# An antibody against an RlpA-like protein from Malassezia

A tyrosine, with its broad aromatic face and hydrogen-bonding tip, sits on a beta strand of our target, the RlpA-like double-psi beta-barrel domain-containing protein from Malassezia. We approached this protein with an antibody Fv, numbered sequentially along each chain.

Target sequence: MRATFFTTVLVTLASAVLAAPTNSASMEKRGNGGRVTYYSGYMMANPACGGVAPNDDDMVAAVRSDSQFKCGDDVTLWNGDKSVTVKIVDHCESCTFGEWFDISKSAFSKLGALELGIINDIAYWNWSKH

Starting heavy and light chains: VH: QVQLQESGPGLVKPSETLSLTCTVSGGPILGIHTAWTWIRQSPGKGLEWIGHIENDGSTYYNPSLKSRLTISIDTSKTQFSLKLSSVTAADTAIYYCVRATFGWGFDIWGQGTMVTVSS VL: DIQMTQSPSSLSASVGDRVTITCQASQDISNLLNWYQQKPGKAPKLLIYDASILHTGVPSRFSGSGSGTDFTFTISSLQPEDIATYFCQHGRIFNAAFGGGTKVEIK

Modelled complex:
């Protein structure tokens, strides 16, 4: 009973998913069931969001071009107890469904071993201040 | 649209090095989040992942083959290659070069090339 | 390492029959399971990824289901062009593990 009540907080019947209103100065985008893969090397050379090309050590992500997450957003990703915050800097053409984050190798390594290649069931959260 | 084609000798003598090249056409070798992969198929072992090279030059090898295996990429020629040293009859197989797209799996395959290890 | 056990190793069915193939993983792989079709003399072709999602251009008579360790591939109405060997694969591109294959023939 109680352990599952706290898992992911749950998107579920946990109070967090039933979501008390946040401060009117902020917007949250969050969910579960996300997917994470990684990208590296020359794939980072021409970020769709513009600006200086990141490298493998930067905490960055590419998302589907029609994603709810936009250029410059910071998104925190969880694989269980492990987390990383990434900045959206690029688009991922192979990320064709769901909430899919193609993140730098360094960011991926915060969530699991690179040899996993894919991590499913990622919780994600974007905290925007304005 | 993207096509892969294996090339190399079909016959290799025991203890020598098997060397294959995959030519990528119909699209850039650096265009999609990919792992450029070698897979082989034999009656005894079925389909067997050999290893791959990623766009940043990182290589990952099947542990059972790792000590004999080199995979490399030549972006200027849109090619990647396989070298497997000290071959035996157990290395006789059809060898495929394969595009692995992260999140989808092995989505584009070459036709395959038969390699026989025999004296 | 993860092993994929596929059954049956072969089957014969009539045109129009429903065909079912199973695949079992040696440990929980969530929904990371792909299915491939290999026609005689040809390379494998990706049909289904993530257990149930049809790859582009794959006819709707093909389907997949399952999660965890037990997965099923179905051809709802077998056609003559479906003569092939079908493989499951742990949908990871590192040290990928394939099933032994199921050869499908027409009676």
């Amino acid at each position: 009973m109680r352990a599952t009540f706290f898992t992911t907080v749950l998107v579920t019947l946990a109070s967090a998913v039933l979501a008390a209103p946040t401060n009117s100065a902020s917007m949250e985008k969050r969910g579960n069931g996300g997917r994470v893969t990684y990208y590296s090397g020359y794939m980072m050379a021409n970020p769709a969001c513009g600006g200086v090309a990141p490298n493998d050590d930067d905490m960055v992500a590419a998302v589907r071009s029609d994603s709810q997450f936009k250029c410059g957003d910071d998104v925190t990703l969880w694989n269980g107890d492990k987390s990383v915050t990434v900045k959206i800097v690029d688009h991922c053409e192979s990320c064709t469904f769901g909430e899919w984050f193609d993140i730098s190798k360094s960011a991926f390594s915060k969530l699991g071993a690179l040899e996993l290649g894919i991590i499913n069931d990622i919780a994600y959260w974007n905290w925007s201040k304005h | 649209q993207v096509q892969l084609q294996e090339s190399g000798p079909g016959l290799v003598k025991p203890s020598e090095t098997l060397s294959l090249t995959c030519t990528v056409s119909g699209g850039p070798i650096l265009g999609i989040h990919t792992a450029w992969t070698w897979i082989r198929q034999s009656p005894g072992k079925g389909l067997e992942w050999i290893g791959h090279i990623e766009n940043d030059g990182s290589t990952y090898y099947n542990p059972s083959l790792k000590s004999r295996l080199t995979i490399s990429i030549d972006t200027s020629k849109t090619q990647f290659s396989l070298k497997l040293s000290s071959v035996t009859a157990a290395d006789t197989a059809i060898y495929y070069c394969v595009r692995a797209t992260f999140g989808w799996g092995f989505d584009i395959w070459g036709q395959g090339t038969m390699v026989t290890v025999s004296s | 390492d993860i092993q994929m056990t596929q059954s049956p190793s072969s089957l014969s069915a009539s045109v129009g029959d429903r065909v079912t193939i199973t695949c079992q993983a040696s440990q929980d792989i969530s929904n990371l399971l792909n299915w491939y079709q290999q026609k005689p003399g040809k390379a494998p072709k990706l049909l289904i990824y993530d257990a149930s999602i049809l790859h582009t251009g794959v006819p709707s008579r093909f389907s997949g289901s399952g999660s965890g360790t037990d997965f099923t591939f179905t051809i709802s109405s077998l056609q003559p062009e479906d003569i092939a060997t079908y493989f499951c694969q742990h949908g990871r591109i590192f040290n990928a593990a394939f099933g032994g294959g199921t050869k499908v023939e027409i009676k």

All the structures and binding effects here were predicted by a model, and none was measured at the bench. Each mutant was built on the baseline, the best design up to that point, and compared with it. The starting antibody could not be placed confidently on the target.

## Heavy Y60K

Heavy Y60K, in CDR-H2, was expected to hurt binding. An aromatic ring became a flexible, positive chain, but neither version had a reliable pose to explain the result.

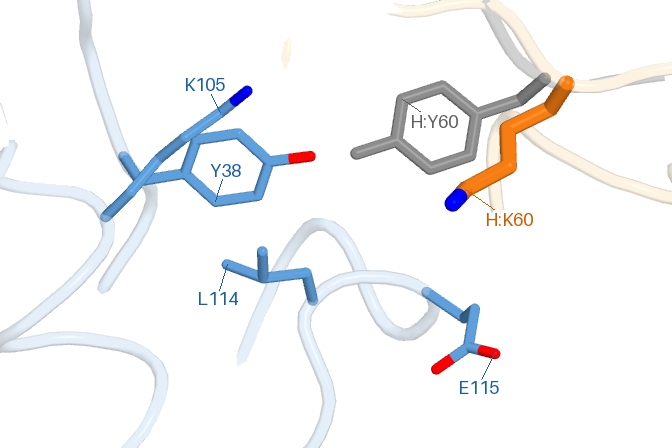
Heavy Y60K near target Y38, K105, L114 and E115, with the old side chain gray, the new one orange and target residues blue. Each close-up shows one of several predicted models, with close polar atoms joined by dashes; some don't hold up in repeat predictions, and the text doesn't count them.

## Light F94L

Light F94L, in CDR-L3, was also expected to hurt. Leucine kept the greasy character without the ring, and the antibody's placement stayed uncertain.

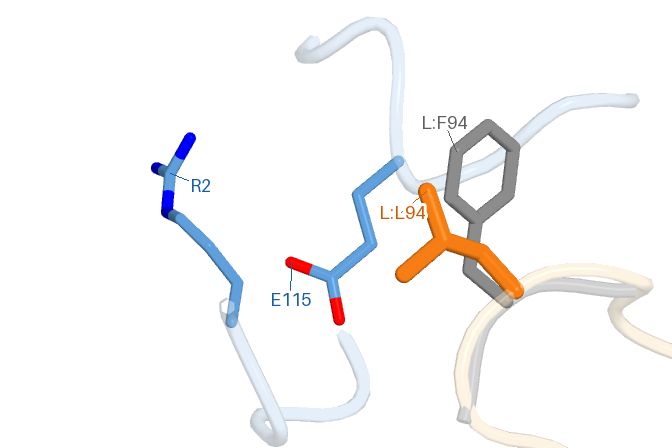
Light F94L near target R2 and E115, with the old binder overlaid on the new pose.

## Light D50R

We expected light D50R to hurt as well. It reversed a charge in CDR-L2, with no trustworthy contacts to interpret on either side.

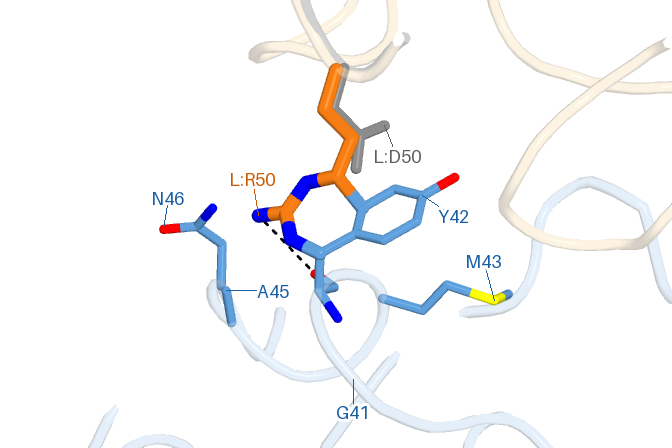
Light D50R near target Y42, M43 and N46, with the old binder overlaid on the new pose.

## Heavy S58F

For heavy S58F, the expected effect was harmful. A bulky ring replaced a small hydroxyl in CDR-H2, and the pose remained unresolved. The starting antibody was still our baseline.

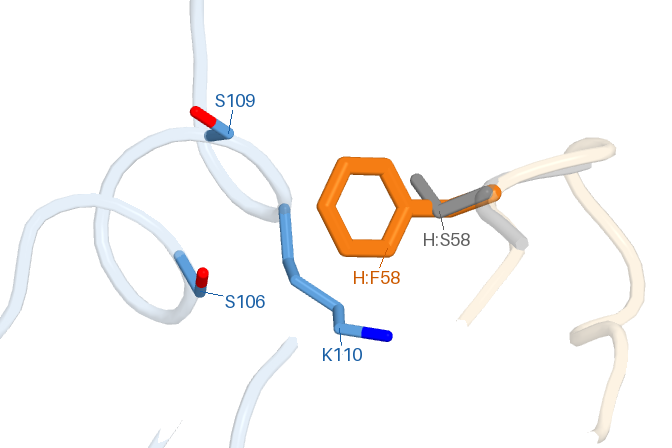
Heavy S58F near target S106, S109 and K110, with the old binder overlaid on the new pose.

## Heavy N55D

Heavy N55D was expected to help, and it became the baseline. This CDR-H2 swap added a negative charge with little change in shape. A confident pose emerged, with heavy D55 resting against target Y42, although that contact alone did not explain the value of the charge.

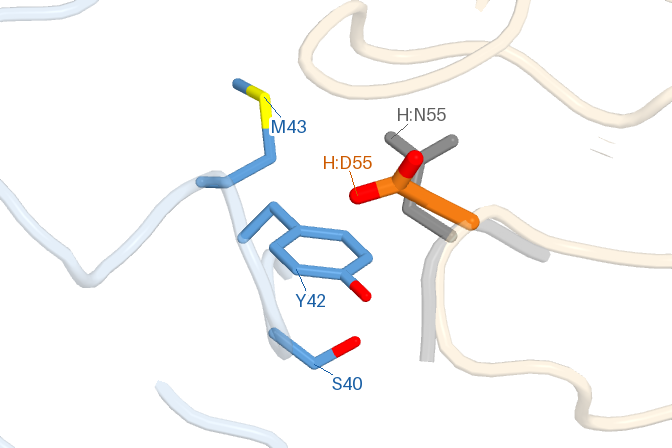
Heavy N55D beside target S40, Y42 and M43.

## Heavy D55F

At the same position, heavy D55F was expected to hurt badly. One might have imagined phenylalanine stacking on target Y42, which the aspartate had touched, but the model could no longer place the antibody.

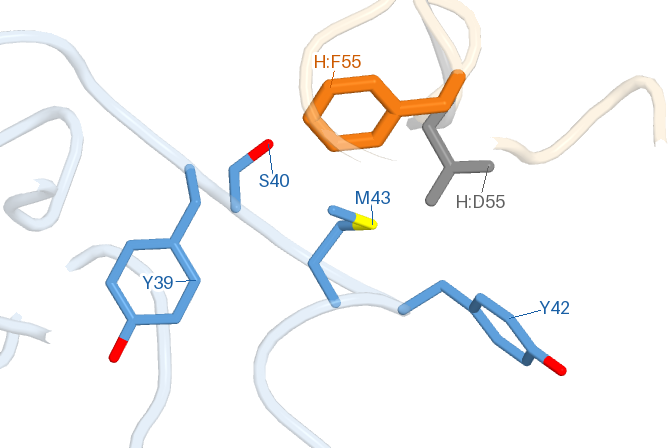
Heavy D55F beside target Y39, S40, Y42 and M43.

## Heavy H33N and heavy E54S

Together, heavy H33N and E54S were expected to hurt severely. In CDR-H1, the histidine had hydrogen-bonded to target D102 and the backbone of Y38 while packing on M43. In CDR-H2, the glutamate had packed against and hydrogen-bonded to target Y38, and formed a salt bridge with K105.

The mutant had no dependable pose. Serine lacked the glutamate's reach and charge, and asparagine lacked the histidine's ring, but we could not divide the blame between them.

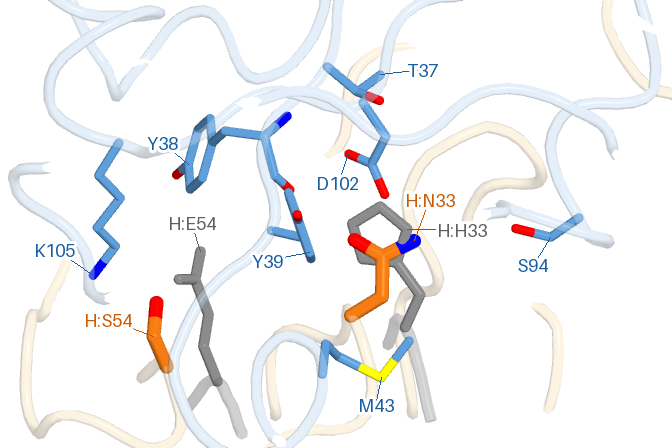
Heavy H33N and E54S among target Y38, M43, D102 and K105.

## Heavy D55S

Heavy D55S was expected to hurt a great deal. The aspartate's contact with target Y42 gave way to an uncertain pose. With asparagine and phenylalanine also faring worse, this suggested that the negative charge mattered at this stage, more than size alone.

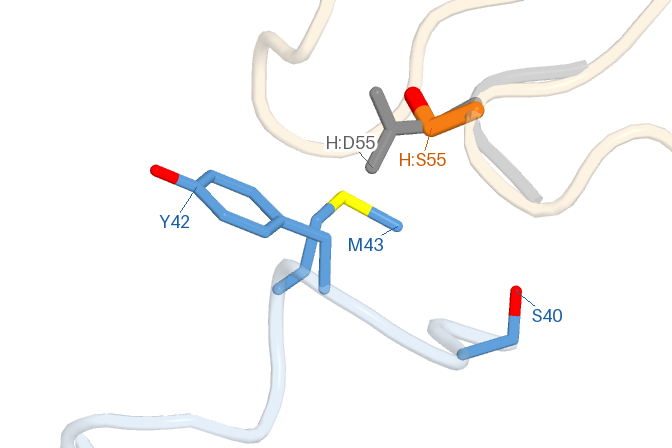
Heavy D55S beside target S40, Y42 and M43.

## Heavy L30V

Heavy L30V was expected to make little difference, so the baseline stood. Both side chains packed on target Y42 from CDR-H1, and the shorter one apparently served just as well.

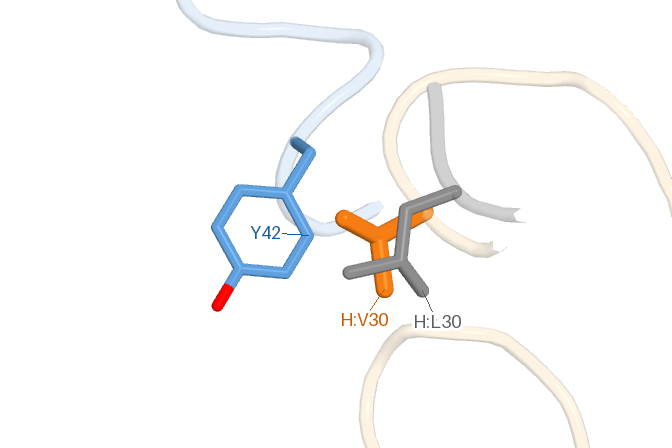
Heavy L30V beside target Y42.

## Heavy G103L

We expected heavy G103L to help greatly, and it joined heavy D55 in the baseline. This CDR-H3 glycine had offered a backbone hydrogen bond to target R35. Leucine gave that up and packed on target T96 and W100. Next door, heavy F102 gained packing on target T37, G117 and I118, while light Y49 lost touch with target F97.

The likely lesson was that a branched hydrocarbon could cover tryptophan surface that glycine could not, and helped seat the neighboring ring too.

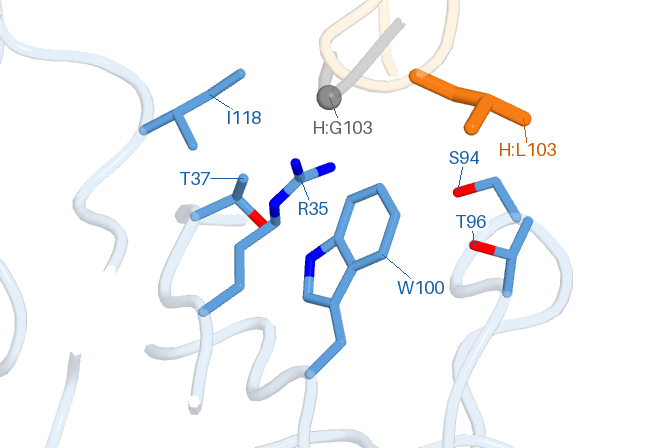
Heavy G103L among target R35, T37, T96, W100 and I118.

## Heavy S58E

Heavy S58E was expected to hurt. Serine had hydrogen-bonded to target K105, so an acid might have seemed a natural partner, yet glutamate only grazed the lysine. Light L32 also lost its packing on target N120. Perhaps the longer chain fitted poorly, or was unwelcome near the acidic heavy E54 and D56.

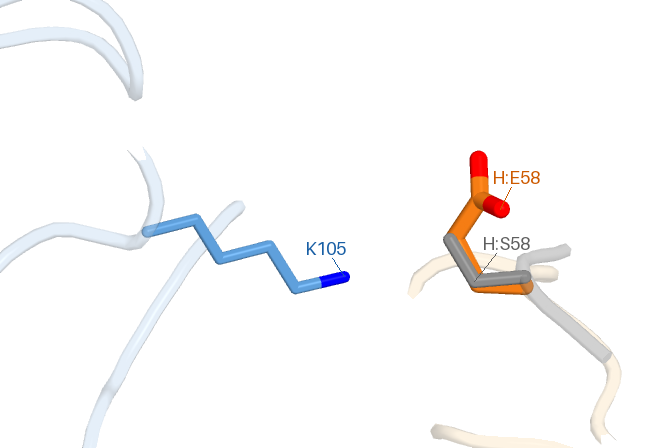
Heavy S58E beside target K105.

## Light S30N

A large setback was expected from light S30N, in CDR-L1. Serine had both packed on and hydrogen-bonded to target N120. Asparagine kept the packing but bonded to target D121 instead, and light L32 slipped off N120. The new bond apparently did not repay those losses.

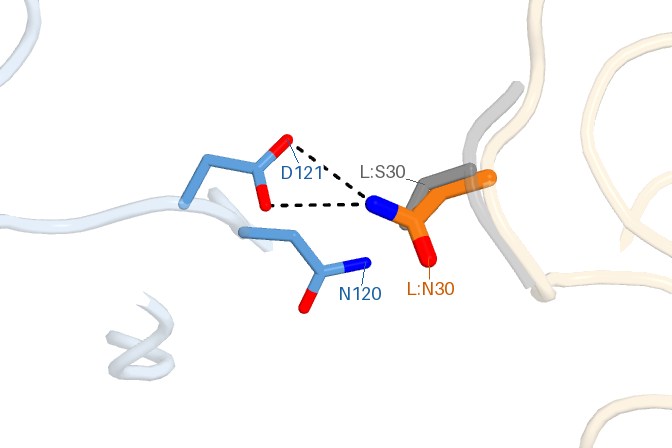
Light S30N beside target N120 and D121.

## Light S30Q

Light S30Q was expected to hurt too, though less severely. Glutamine also hydrogen-bonded to target D121, and both it and light L32 were out of contact with N120. Heavy L103 shifted from target T96 to F97. Both amides seemed too long to preserve the serine's fit, but the contacts did not explain why glutamine cost less.

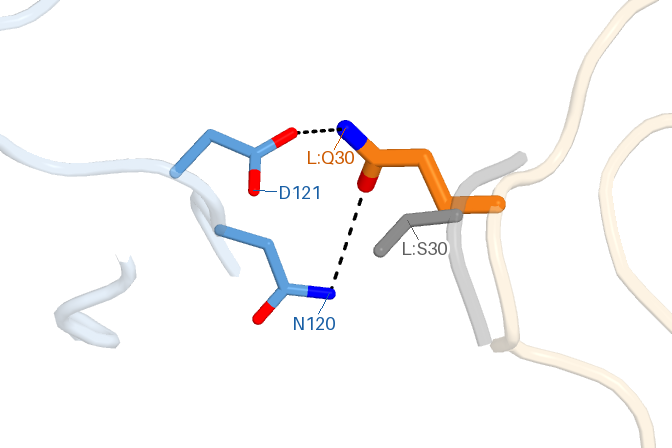
Light S30Q beside target N120 and D121.

## Light F94N

With light F94N, the swap was expected to hurt badly. The phenylalanine had lain against target Y38, E115 and G117. A small polar amide presumably could not cover that surface, and confidence in the pose collapsed.

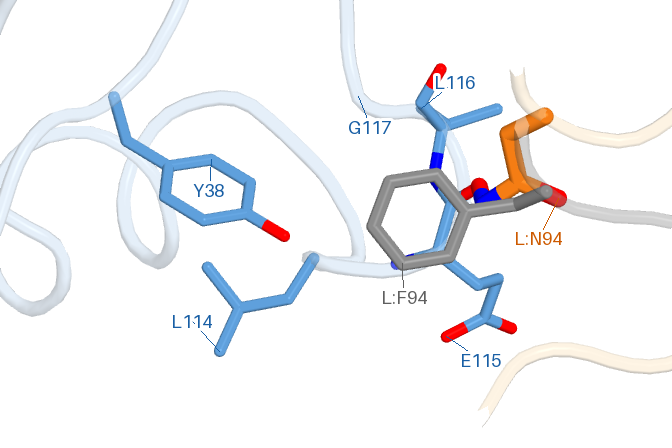
Light F94N near target Y38, L114, E115, L116 and G117.

## Heavy D55L

Heavy D55L was expected to leave binding about the same, and we kept the aspartate. By then it only brushed target Y42, and leucine made no lasting contact. Heavy H33 traded its bond to the target Y38 backbone for packing on that residue, heavy S58 lost its bond to target K105, and heavy L103 left target T96.

So the charge at heavy 55 was dispensable here, possibly because the stronger CDR-H3 packing now held the pose.

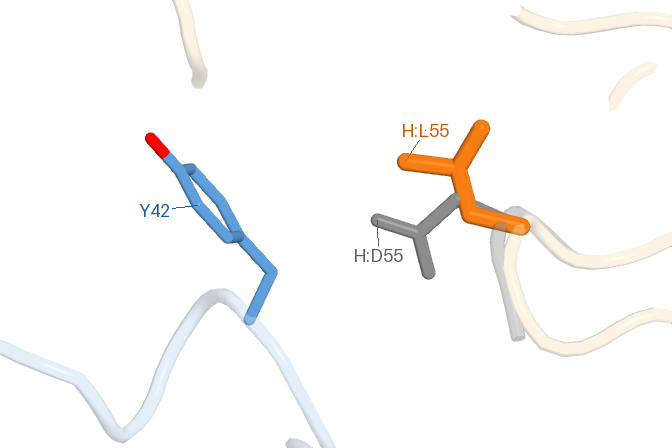
Heavy D55L near target Y42.

## Heavy L30Y and light I53N

The pairing of heavy L30Y and light I53N was expected to help, and both swaps entered the baseline. The heavy-chain tyrosine gave up leucine's packing on target Y42, while light 53, in CDR-L2, had no persistent contact before or after. Heavy H33 switched from bonding with the target Y38 backbone to packing on that residue. These contacts did not account for the gain, and neither swap could be credited alone.

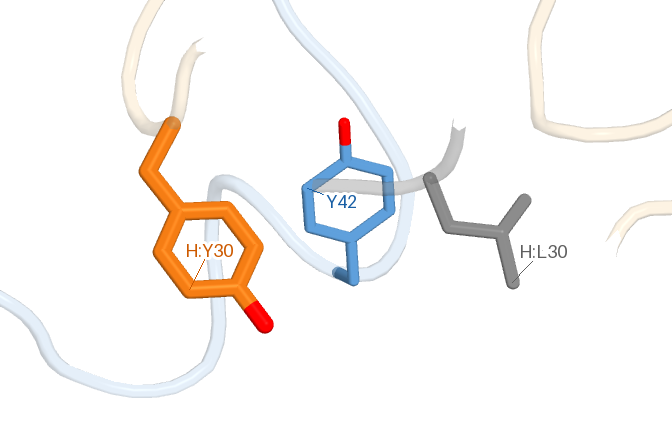
Heavy L30Y near target Y42, with the old binder overlaid on the new pose.

## Light F94L on the new baseline

In this background, light F94L was expected to hurt severely. Phenylalanine had packed on target Y38, E115 and G117, whereas the leucine mutant could not be docked with confidence. Since leucine and asparagine both fared poorly, the broad, flat ring probably mattered beyond simple greasiness.

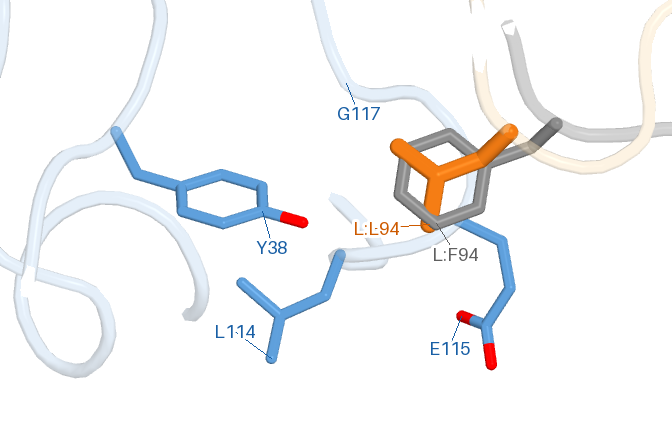
Light F94L near target Y38, L114, E115 and G117.

## What this target wanted

The best design carried heavy L30Y, N55D and G103L, plus light I53N. Its predicted binding was far better than the start's, with moderate confidence in the interface.

Final heavy and light chains: VH: QVQLQESGPGLVKPSETLSLTCTVSGGPIYGIHTAWTWIRQSPGKGLEWIGHIEDDGSTYYNPSLKSRLTISIDTSKTQFSLKLSSVTAADTAIYYCVRATFLWGFDIWGQGTMVTVSS VL: DIQMTQSPSSLSASVGDRVTITCQASQDISNLLNWYQQKPGKAPKLLIYDASNLHTGVPSRFSGSGSGTDFTFTISSLQPEDIATYFCQHGRIFNAAFGGGTKVEIK

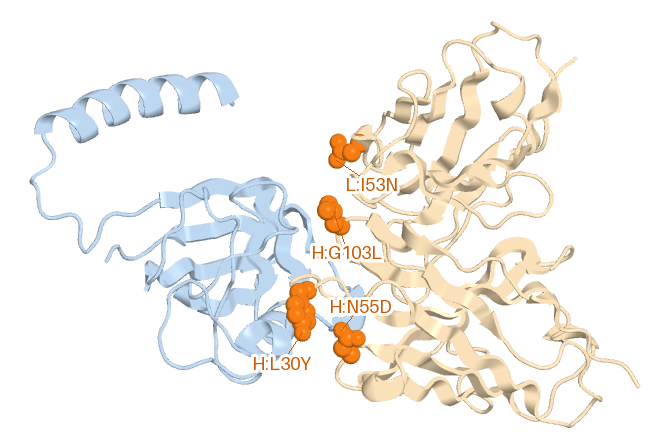
The final complex, with the target pale blue, the binder pale orange and side chains changed from the start as orange spheres.

The predictions favored surrounding our opening tyrosine, target Y38, with rings at heavy H33, heavy F102 and light F94, and with a hydrogen bond from heavy E54. They also favored a branched hydrophobic side chain at heavy 103, against target S94, T96 and W100.

Around this core, the modelled partners were polar. Target K105 took salt bridges from heavy E54 and D56, although the latter lay near the like-charged target D56, and a hydrogen bond from heavy S58. Target R35 paired with light D50 and N31, while target N120 met light S30, N31 and L32. Heavy Y60 packed on target E115. Several of these residues were never swapped, so their individual worth remained unknown.

The predictions argued against enlarging the serines at heavy 58 and light 30, removing the rings at light 94 or heavy 60, reversing the charge at light 50, or stripping heavy H33 and E54 together. Heavy 30 was more forgiving, and heavy 55 favored aspartate early but accepted leucine later. Overall, they favored close hydrophobic packing around target Y38 and W100, bordered by polar side chains of just the length to meet their partners.